# Side-chain changes in a minibinder against a Leifsonia Hsp90 activator homologue

A tryptophan projects from a strand of the target, offering its broad aromatic ring to a site that also holds leucines and several acidic residues. It belongs to the Activator of Hsp90 ATPase homologue 1/2-like C-terminal domain-containing protein from Leifsonia.

Target sequence, possibly one domain of the protein: MASLTVERVVAAPPQRVWRAFADPVALASWFWPPRLETDARVEAVPGGELRIRSEVADLGVSGRVSDVDEGRMLATSWRWDGEDHETAVTIELVPDDGGTRVVVRQDGFPDERATADHVTGWNDCLDRLVATA

Starting minibinder, 70 residues: SELDEFEARIRALERITDREEKKRELWELFRALREARARDRSSEEGTPERQRAFVSLAIQIAFLLVQFRD

Folding the sequences together gives this model.
């Protein structure tokens, strides 16, 4: 029952940051390093699919979109290929003086090590998003 | 065990301070783990529990790799 919150300020308006998460091509372009040749699917509507996959890495994430407030919030389940358990991810976009504060919350980790690993992962991913903006 | 060896290699990698060396070693370890996972998947000794352990290690390595921009 562990959870995380990670945030970063991105120097781009919320509409542009929204596309980084809700547009499959954009999501694939920044989420993982280019050498992983990431494919992504995301349909930002309730019941929509989330899929992020690297065949190079043999790593993948699957989820189902649970809630959407376009330009402001995307909520999805999150399960790694080969793992049994599922977590819940919420990505909130808060306007911040011409930029956007991206707030990632993820709940439902089975233990503190899984939580800590994902904190590290999200911090690094969001740093990539910041640098891309 | 093989899983224990990968865990030890990840811990050793975390102590590398030179970023180019760390990146090189991470990719080498990543490739080795991918090969081990493929072998285990086709092995008579492969189990869902063992595959889950390999996946956990792969996720740890991926999280270290995302810090690099290339």
């Amino acid at each position: 029952m562990a959870s995380l919150t990670v945030e970063r300020v991105v120097a781009a308006p919320p509409q542009r940051v929204w596309r980084a998460f809700a547009d499959p091509v954009a999501l694939a372009s920044w989420f993982w390093p280019p050498r992983l040749e990431t494919d992504a699917r995301v349909e930002a509507v309730p019941g929509g699919e989330l899929r992020i996959r690297s065949e190079v890495a043999d790593l993948g994430v699957s989820g189902r979109v649970s809630d959407v407030d376009e330009g402001r919030m995307l909520a999805t389940s999150w399960r790694w290929d080969g793992e049994d358990h599922e977590t819940a991810v919420t990505i909130e976009l808060v306007p911040d003086d011409g930029g956007t504060r991206v707030v990632v919350r993820q709940d439902g980790f089975p233990d503190e090590r899984a939580t800590a690993d994902h904190v590290t992962g999200w911090n690094d991913c969001l740093d990539r998003l910041v640098a891309t903006a | 065990s093989e899983l224990d060896e990968f865990e030890a290699r990840i811990r050793a990698l975390e102590r590398i301070t030179d970023r180019e060396e760390k990146k090189r070693e991470l990719w080498e370890l990543f490739r080795a783990l991918r090969e081990a996972r493929a072998r285990d998947r086709s092995s008579e000794e492969g189990t869902p529990e063992r595959q889950r352990a390999f996946v956990s290690l792969a996720i740890q390595i991926a999280f270290l790799l995302v810090q690099f921009r290339d």

That tryptophan is W80, and helix 3 of the binder lies against it, with helix 2 alongside. Each trial alters the current lead, the best design so far, and is compared with it. All structures and all shifts in binding come from computation, not experiment.

## Trial 1: R52→K

Binder R52, in helix 3, rests against target E83 and D84 and forms a salt bridge with the latter. Lysine is predicted to be tolerated, without advantage, and the starting design remains the current lead. K52 keeps the bridge, which suggests that either positive side chain can serve.

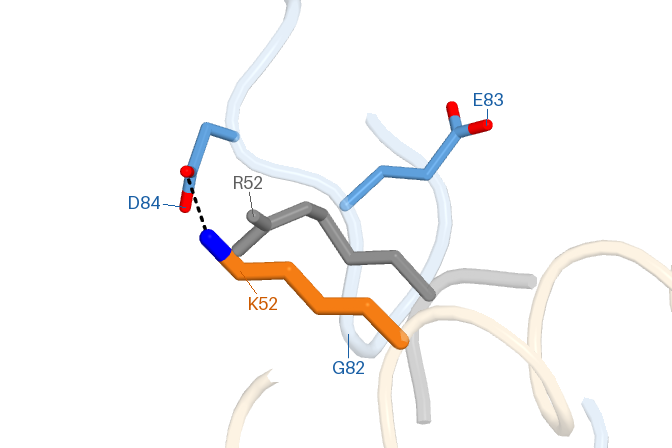
R52→K beside target G82, E83 and D84, with the old side chain gray, the new one orange and target residues blue. Here and below, any dashes link polar atoms that lie close in one sampled model; some don't hold up in repeat predictions, and the text doesn't count them.

## Trial 2: A58→L

The methyl group of binder A58, in helix 3, sits against target L59. With leucine the modelled interaction gets weaker, so alanine stays. The variant cannot be placed reliably on the target, but the larger side chain may need more room than this spot allows.

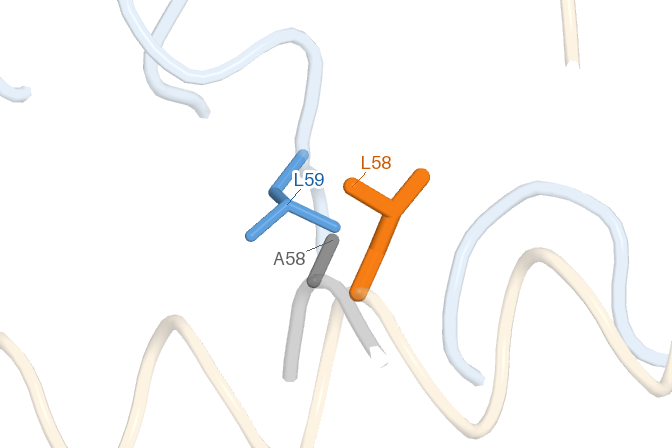
A58→L beside target L59.

## Trial 3: Q67→N

Binder Q67, late in helix 3, only grazes target D124. The shorter amide is predicted to be damaging and is discarded. No dependable model of the complex emerges, and so faint an original contact does not explain the loss.

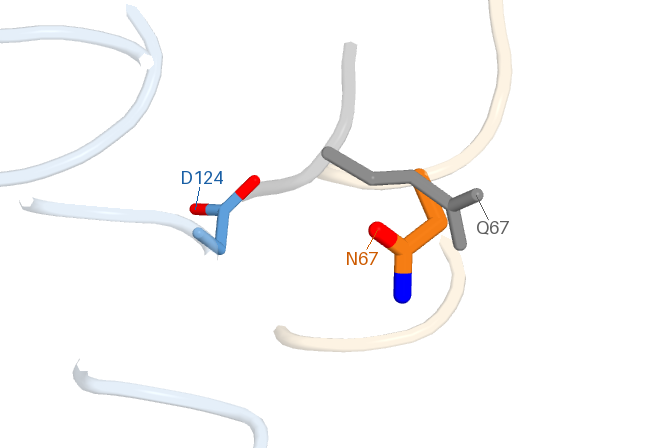
Q67→N near target D124.

## Trial 4: F30→Y, V55→Q and F63→R

Binder F30, in helix 2, meets target L36 and A57. In helix 3, V55 skims the target's D81–E83 loop, while F63 lies against target W80, D117, H118 and G121. The combination is inferior by the score and is dropped. Its binding geometry is uncertain. Putting a charge in place of the well-packed F63 ring is a plausible cause, although the three changes cannot be separated.

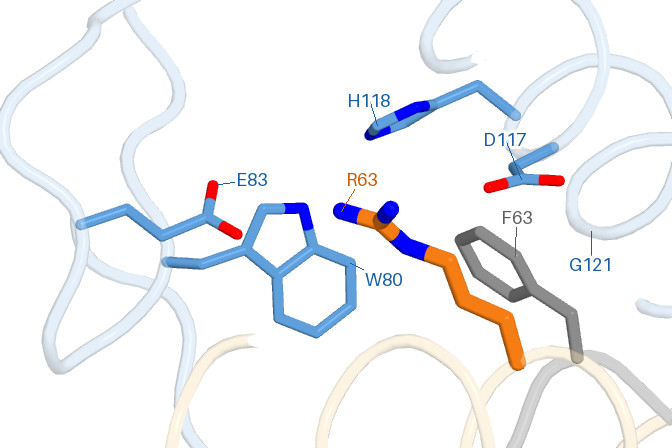
F63→R among target W80, E83, D117, H118 and G121.

## Trial 5: E7→A

Binder E7 reaches from helix 1 to form a salt bridge with target R113. Alanine leaves predicted binding about level, and the current lead is unchanged. The bridge may contribute little, as is common for exposed ion pairs, though there is no trustworthy pose in which to check this.

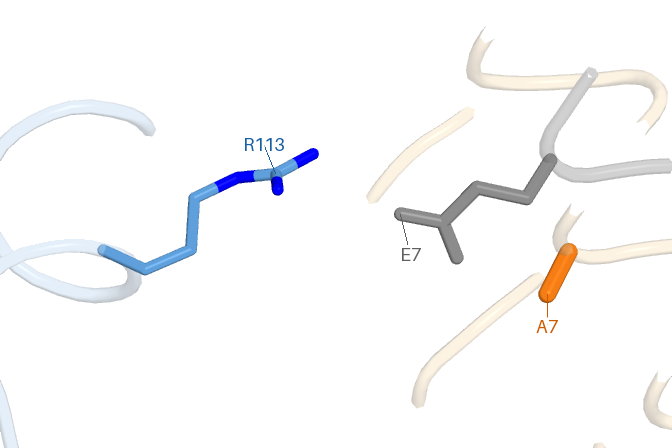
E7→A near target R113.

## Trial 6: F63→Y

This change adds a hydroxyl to binder F63, the ring lodged against target W80, D117, H118 and G121. It is predicted to destabilize the complex, and phenylalanine is retained. The model settles on no convincing arrangement. Perhaps the site lacks room or a hydrogen-bond partner for a polar tip, a reading also consistent with the arginine in trial 4.

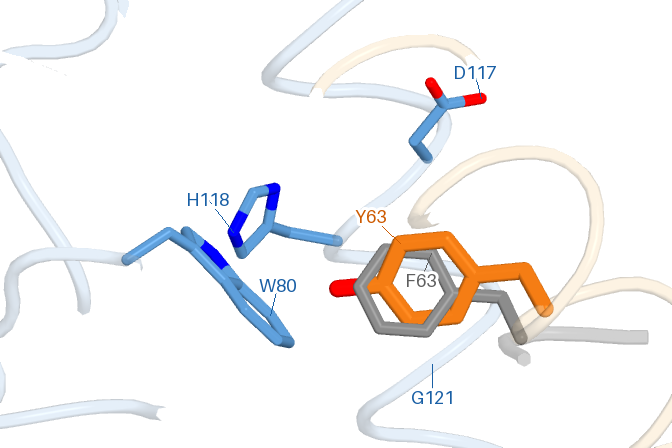
F63→Y among target W80, D117, H118 and G121.

## Trial 7: V66→M

Binder V66, near the end of helix 3, touches target P33, D124 and C125. The modelled interaction gets stronger with methionine, and this variant becomes the current lead. M66 reaches target W32 and G121, and its backbone hydrogen-bonds to target R128. Binder I59 also gains contact with target E83. A long, flexible side chain probably fits against the tryptophan better than short, branched valine can, and methionine is generally more comfortable in a helix.

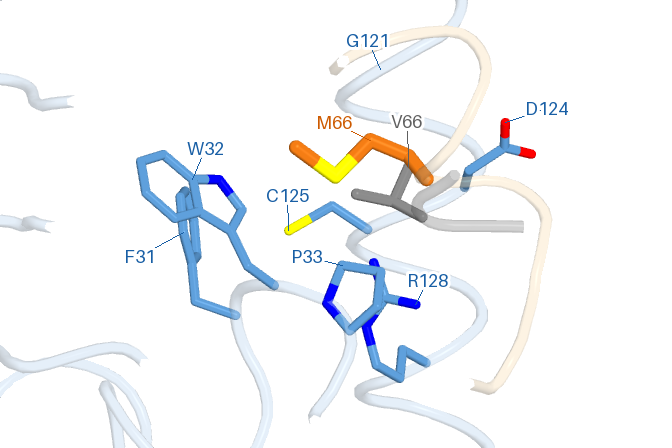
V66→M with target residues including W32, P33, G121 and R128.

## Trial 8: D70→V

D70, the binder's last residue, sits in a loop and brushes target P33, P34 and R35. Valine is inferior by the score and is not kept. It makes equally slight contact, while the backbones of binder M66 and F68 lose their hydrogen bonds to target R128, and binder W27 leaves target L36. These losses may outweigh new contacts from binder F30 to target V56 and binder Q67 to target T120.

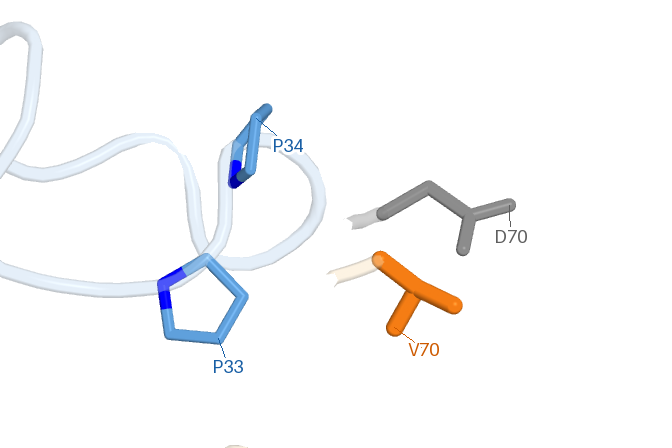
D70→V near target P33 and P34.

## Trial 9: A62→L

Binder A62, in helix 3, scarcely reaches target L59. Leucine is predicted to stabilize the complex greatly, and it joins M66 in the current lead. L62 nestles against target W32, L59 and W80, apparently filling a hydrophobic space that alanine leaves empty. Nearby, binder A58 gains contact with target L59 and binder M66 with target C125, although the M66 backbone bond to target R128 disappears. The contrast with trial 2, the same substitution one helical turn away, suggests that added bulk pays only where there is space for it.

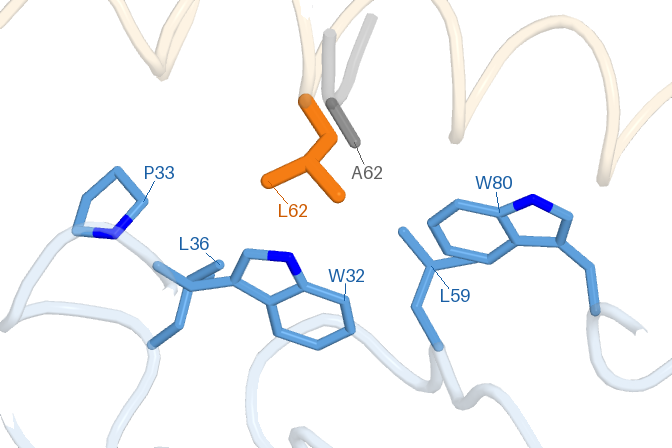
A62→L among target W32, P33, L36, L59 and W80.

## Trial 10: R69→N

Binder R69, in the terminal loop, has only glancing contact with target P34, D127, R128 and A131. Asparagine is neutral by the score and is not adopted. N69 hydrogen-bonds to target R128, as does the binder's M66 backbone once more. Such bonds may do little more than replace bonds to water.

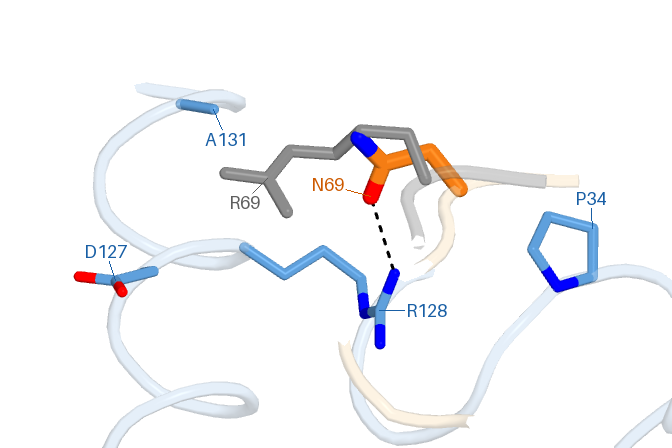
R69→N near target P34, D127, R128 and A131.

## Trial 11: R31→H, R37→V and M66→A

In binder helix 2, R31 has no lasting partner, whereas R37 hydrogen-bonds to the backbone of target A57 and D58 and forms a close salt bridge with D58. Binder M66 rests on target W32, P33 and C125. Together the changes are predicted to be severely damaging, and none is kept.

Neither H31 nor V37 engages the target steadily. A66 retains packing only with target P33, though its backbone bonds to target R128. The binder shifts, making some new contacts while its R34 loses hold of target E55, A57 and D58. Losing both the R37 network and the methionine's bulk probably matters, but their shares are unknown.

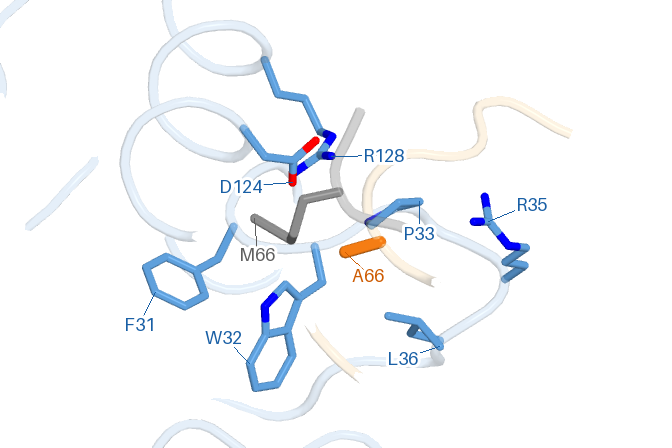
M66→A with target residues including W32, P33 and R128.

## Trial 12: R52→K

In the current lead, binder R52 still pairs with target D84. The modelled interaction is about as strong with lysine, so arginine stays. As in trial 1, the salt bridge survives, presumably because the charge does.

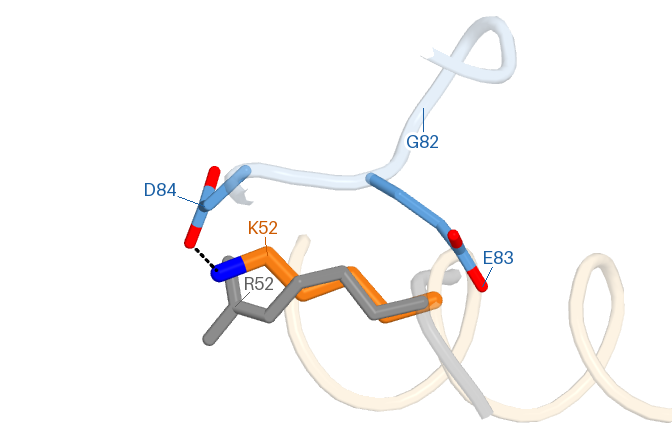
R52→K beside target G82, E83 and D84.

## Trial 13: F30→L, V55→A and I59→K

Binder F30 now lies against target A57 and L59, binder V55 skims the target's D81–E83 loop, and binder I59 touches target W80. This set is predicted to be advantageous, and all three changes enter the current lead.

L30 keeps contact with target A57, and A55 just brushes target L59 and D81. K59 runs along target L59 and W80 and forms a salt bridge with target E83. Lysine plausibly suits this boundary because its hydrocarbon stem covers nonpolar surface while its amine reaches an acid. Binder R34 also gains a bridge to target E55 but approaches the like charge of target R53, and helix 2 loses backbone hydrogen bonds to target V56 and A57. No single change can be given the credit.

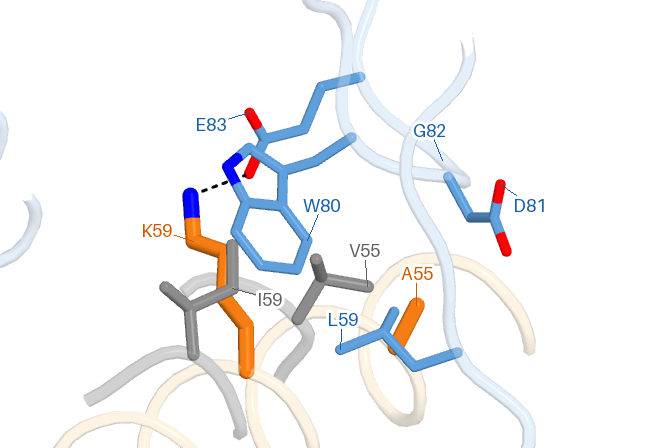
I59→K and V55→A beside target L59, W80, D81, G82 and E83.

## Trial 14: R52→K

Binder R52 now leans on target G82, with no bridge to D84. Lysine is again predicted to be tolerated but is not carried forward. It makes the same contact, suggesting that the position cares little which of the two it holds.

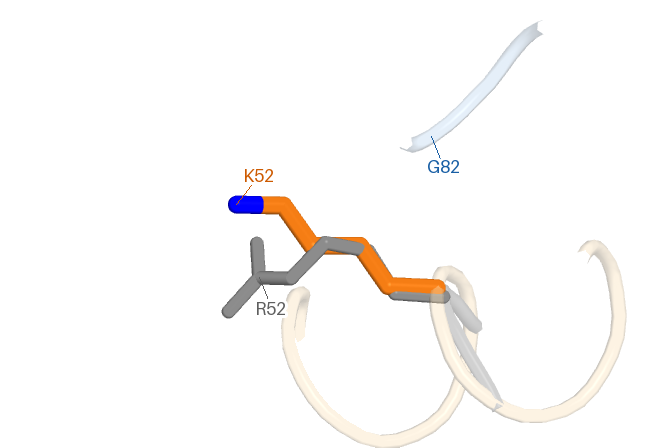
R52→K beside target G82.

## Trial 15: R69→N

Binder R69 now lies along target N123 and D124 and pairs with D127, close to the positive charge of target R8. Predicted binding holds steady with asparagine, and the current lead stands. N69 hydrogen-bonds to target D124 and touches D127. The new bond and relief from repulsion may offset the lost salt bridge.

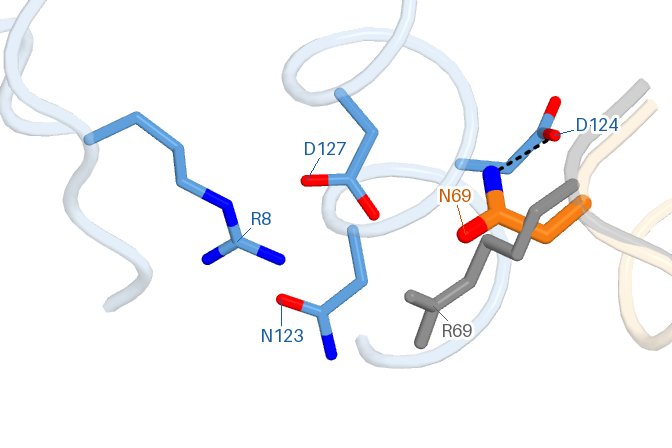
R69→N near target R8, N123, D124 and D127.

## Trial 16: D4→E

Binder D4, in helix 1, makes no persistent contact with the target. Glutamate is about equal by the score and is left out. It preserves the charge and likewise finds no partner, which probably explains the result.

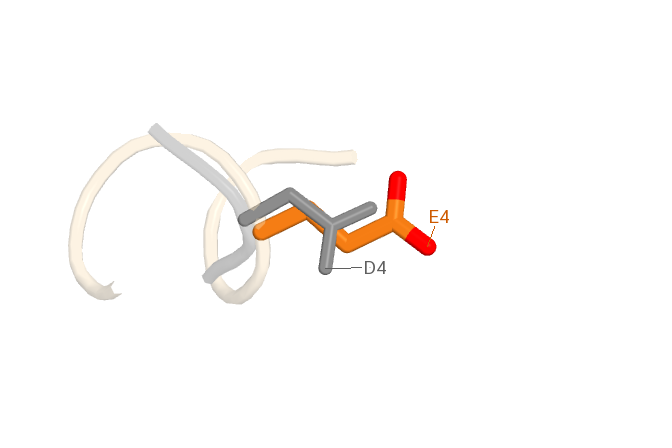
D4→E, with no target residue close enough to draw.

## Trial 17: K23→R

Binder K23 belongs to helix 2 but does not hold on to the target. The change is predicted to be tolerated, with no gain, so lysine remains. Arginine also stays unengaged, and the interface presumably feels little difference.

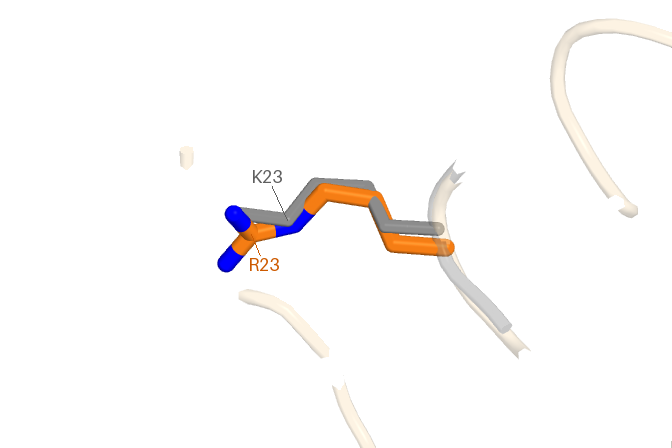
K23→R, with no target residue near enough to show.

## Trial 18: L13→I

Binder L13, in helix 1, also lacks a regular target contact. Isoleucine leaves the modelled interaction essentially unchanged and is not taken up. It adds no contact, and its similar size and hydrophobicity probably disturb little.

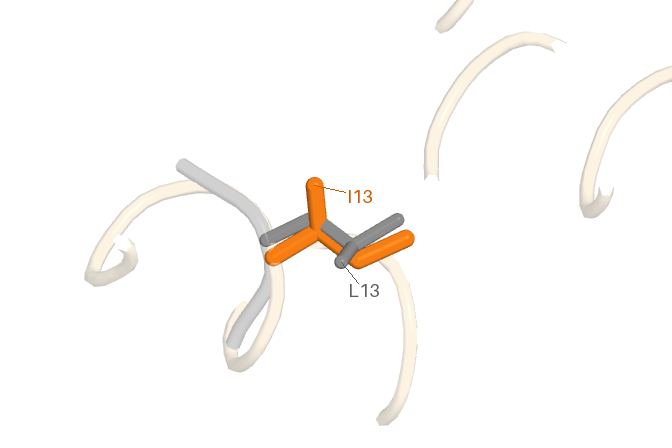
L13→I, with no target residue within drawing range.

## The design with F30→L, V55→A, I59→K, A62→L and V66→M

The best design overall comes from trial 13 and includes the changes from trials 7 and 9. It is far superior to the start by the score, and its interface is predicted with confidence.

Final sequence: SELDEFEARIRALERITDREEKKRELWELLRALREARARDRSSEEGTPERQRAFASLAKQILFLLMQFRD

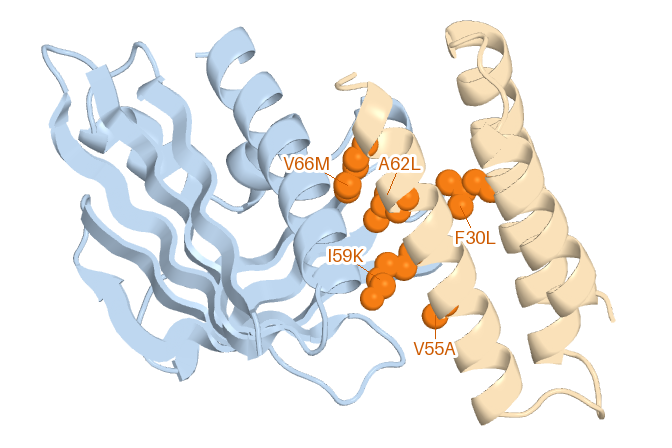
The final complex, with the target pale blue, the binder pale orange and side chains that differ from the start as orange spheres.

## What the target wants from a binder

The predictions favor a hydrophobic face on helix 3 that covers target W32 and W80. Leucine at binder position 62 reaches both rings and brings the largest predicted gain. Beside it, flexible M66 meets target W32, and the nonpolar ring of F63 meets target W80 and H118. Binder position 58 appears to need a small side chain against target L59.

Around this core, the models favor long, positive side chains facing the target's acids: binder R34 toward E55, R37 and R41 toward D58, and K59 toward E83. Binder W27 and L30 add packing on target L36 and A57, respectively. Support for these positions comes from modelled contacts and combined changes, so it is less direct.

The predictions argue against leucine at binder position 58, tyrosine and probably arginine at 63, asparagine at 67, valine at 70, and trimming R37 and M66 together. The changes tried at positions 4, 7, 13, 23, 52 and 69 make little computed difference, and the clearest gains come from fitting nonpolar side chains around the target's tryptophans.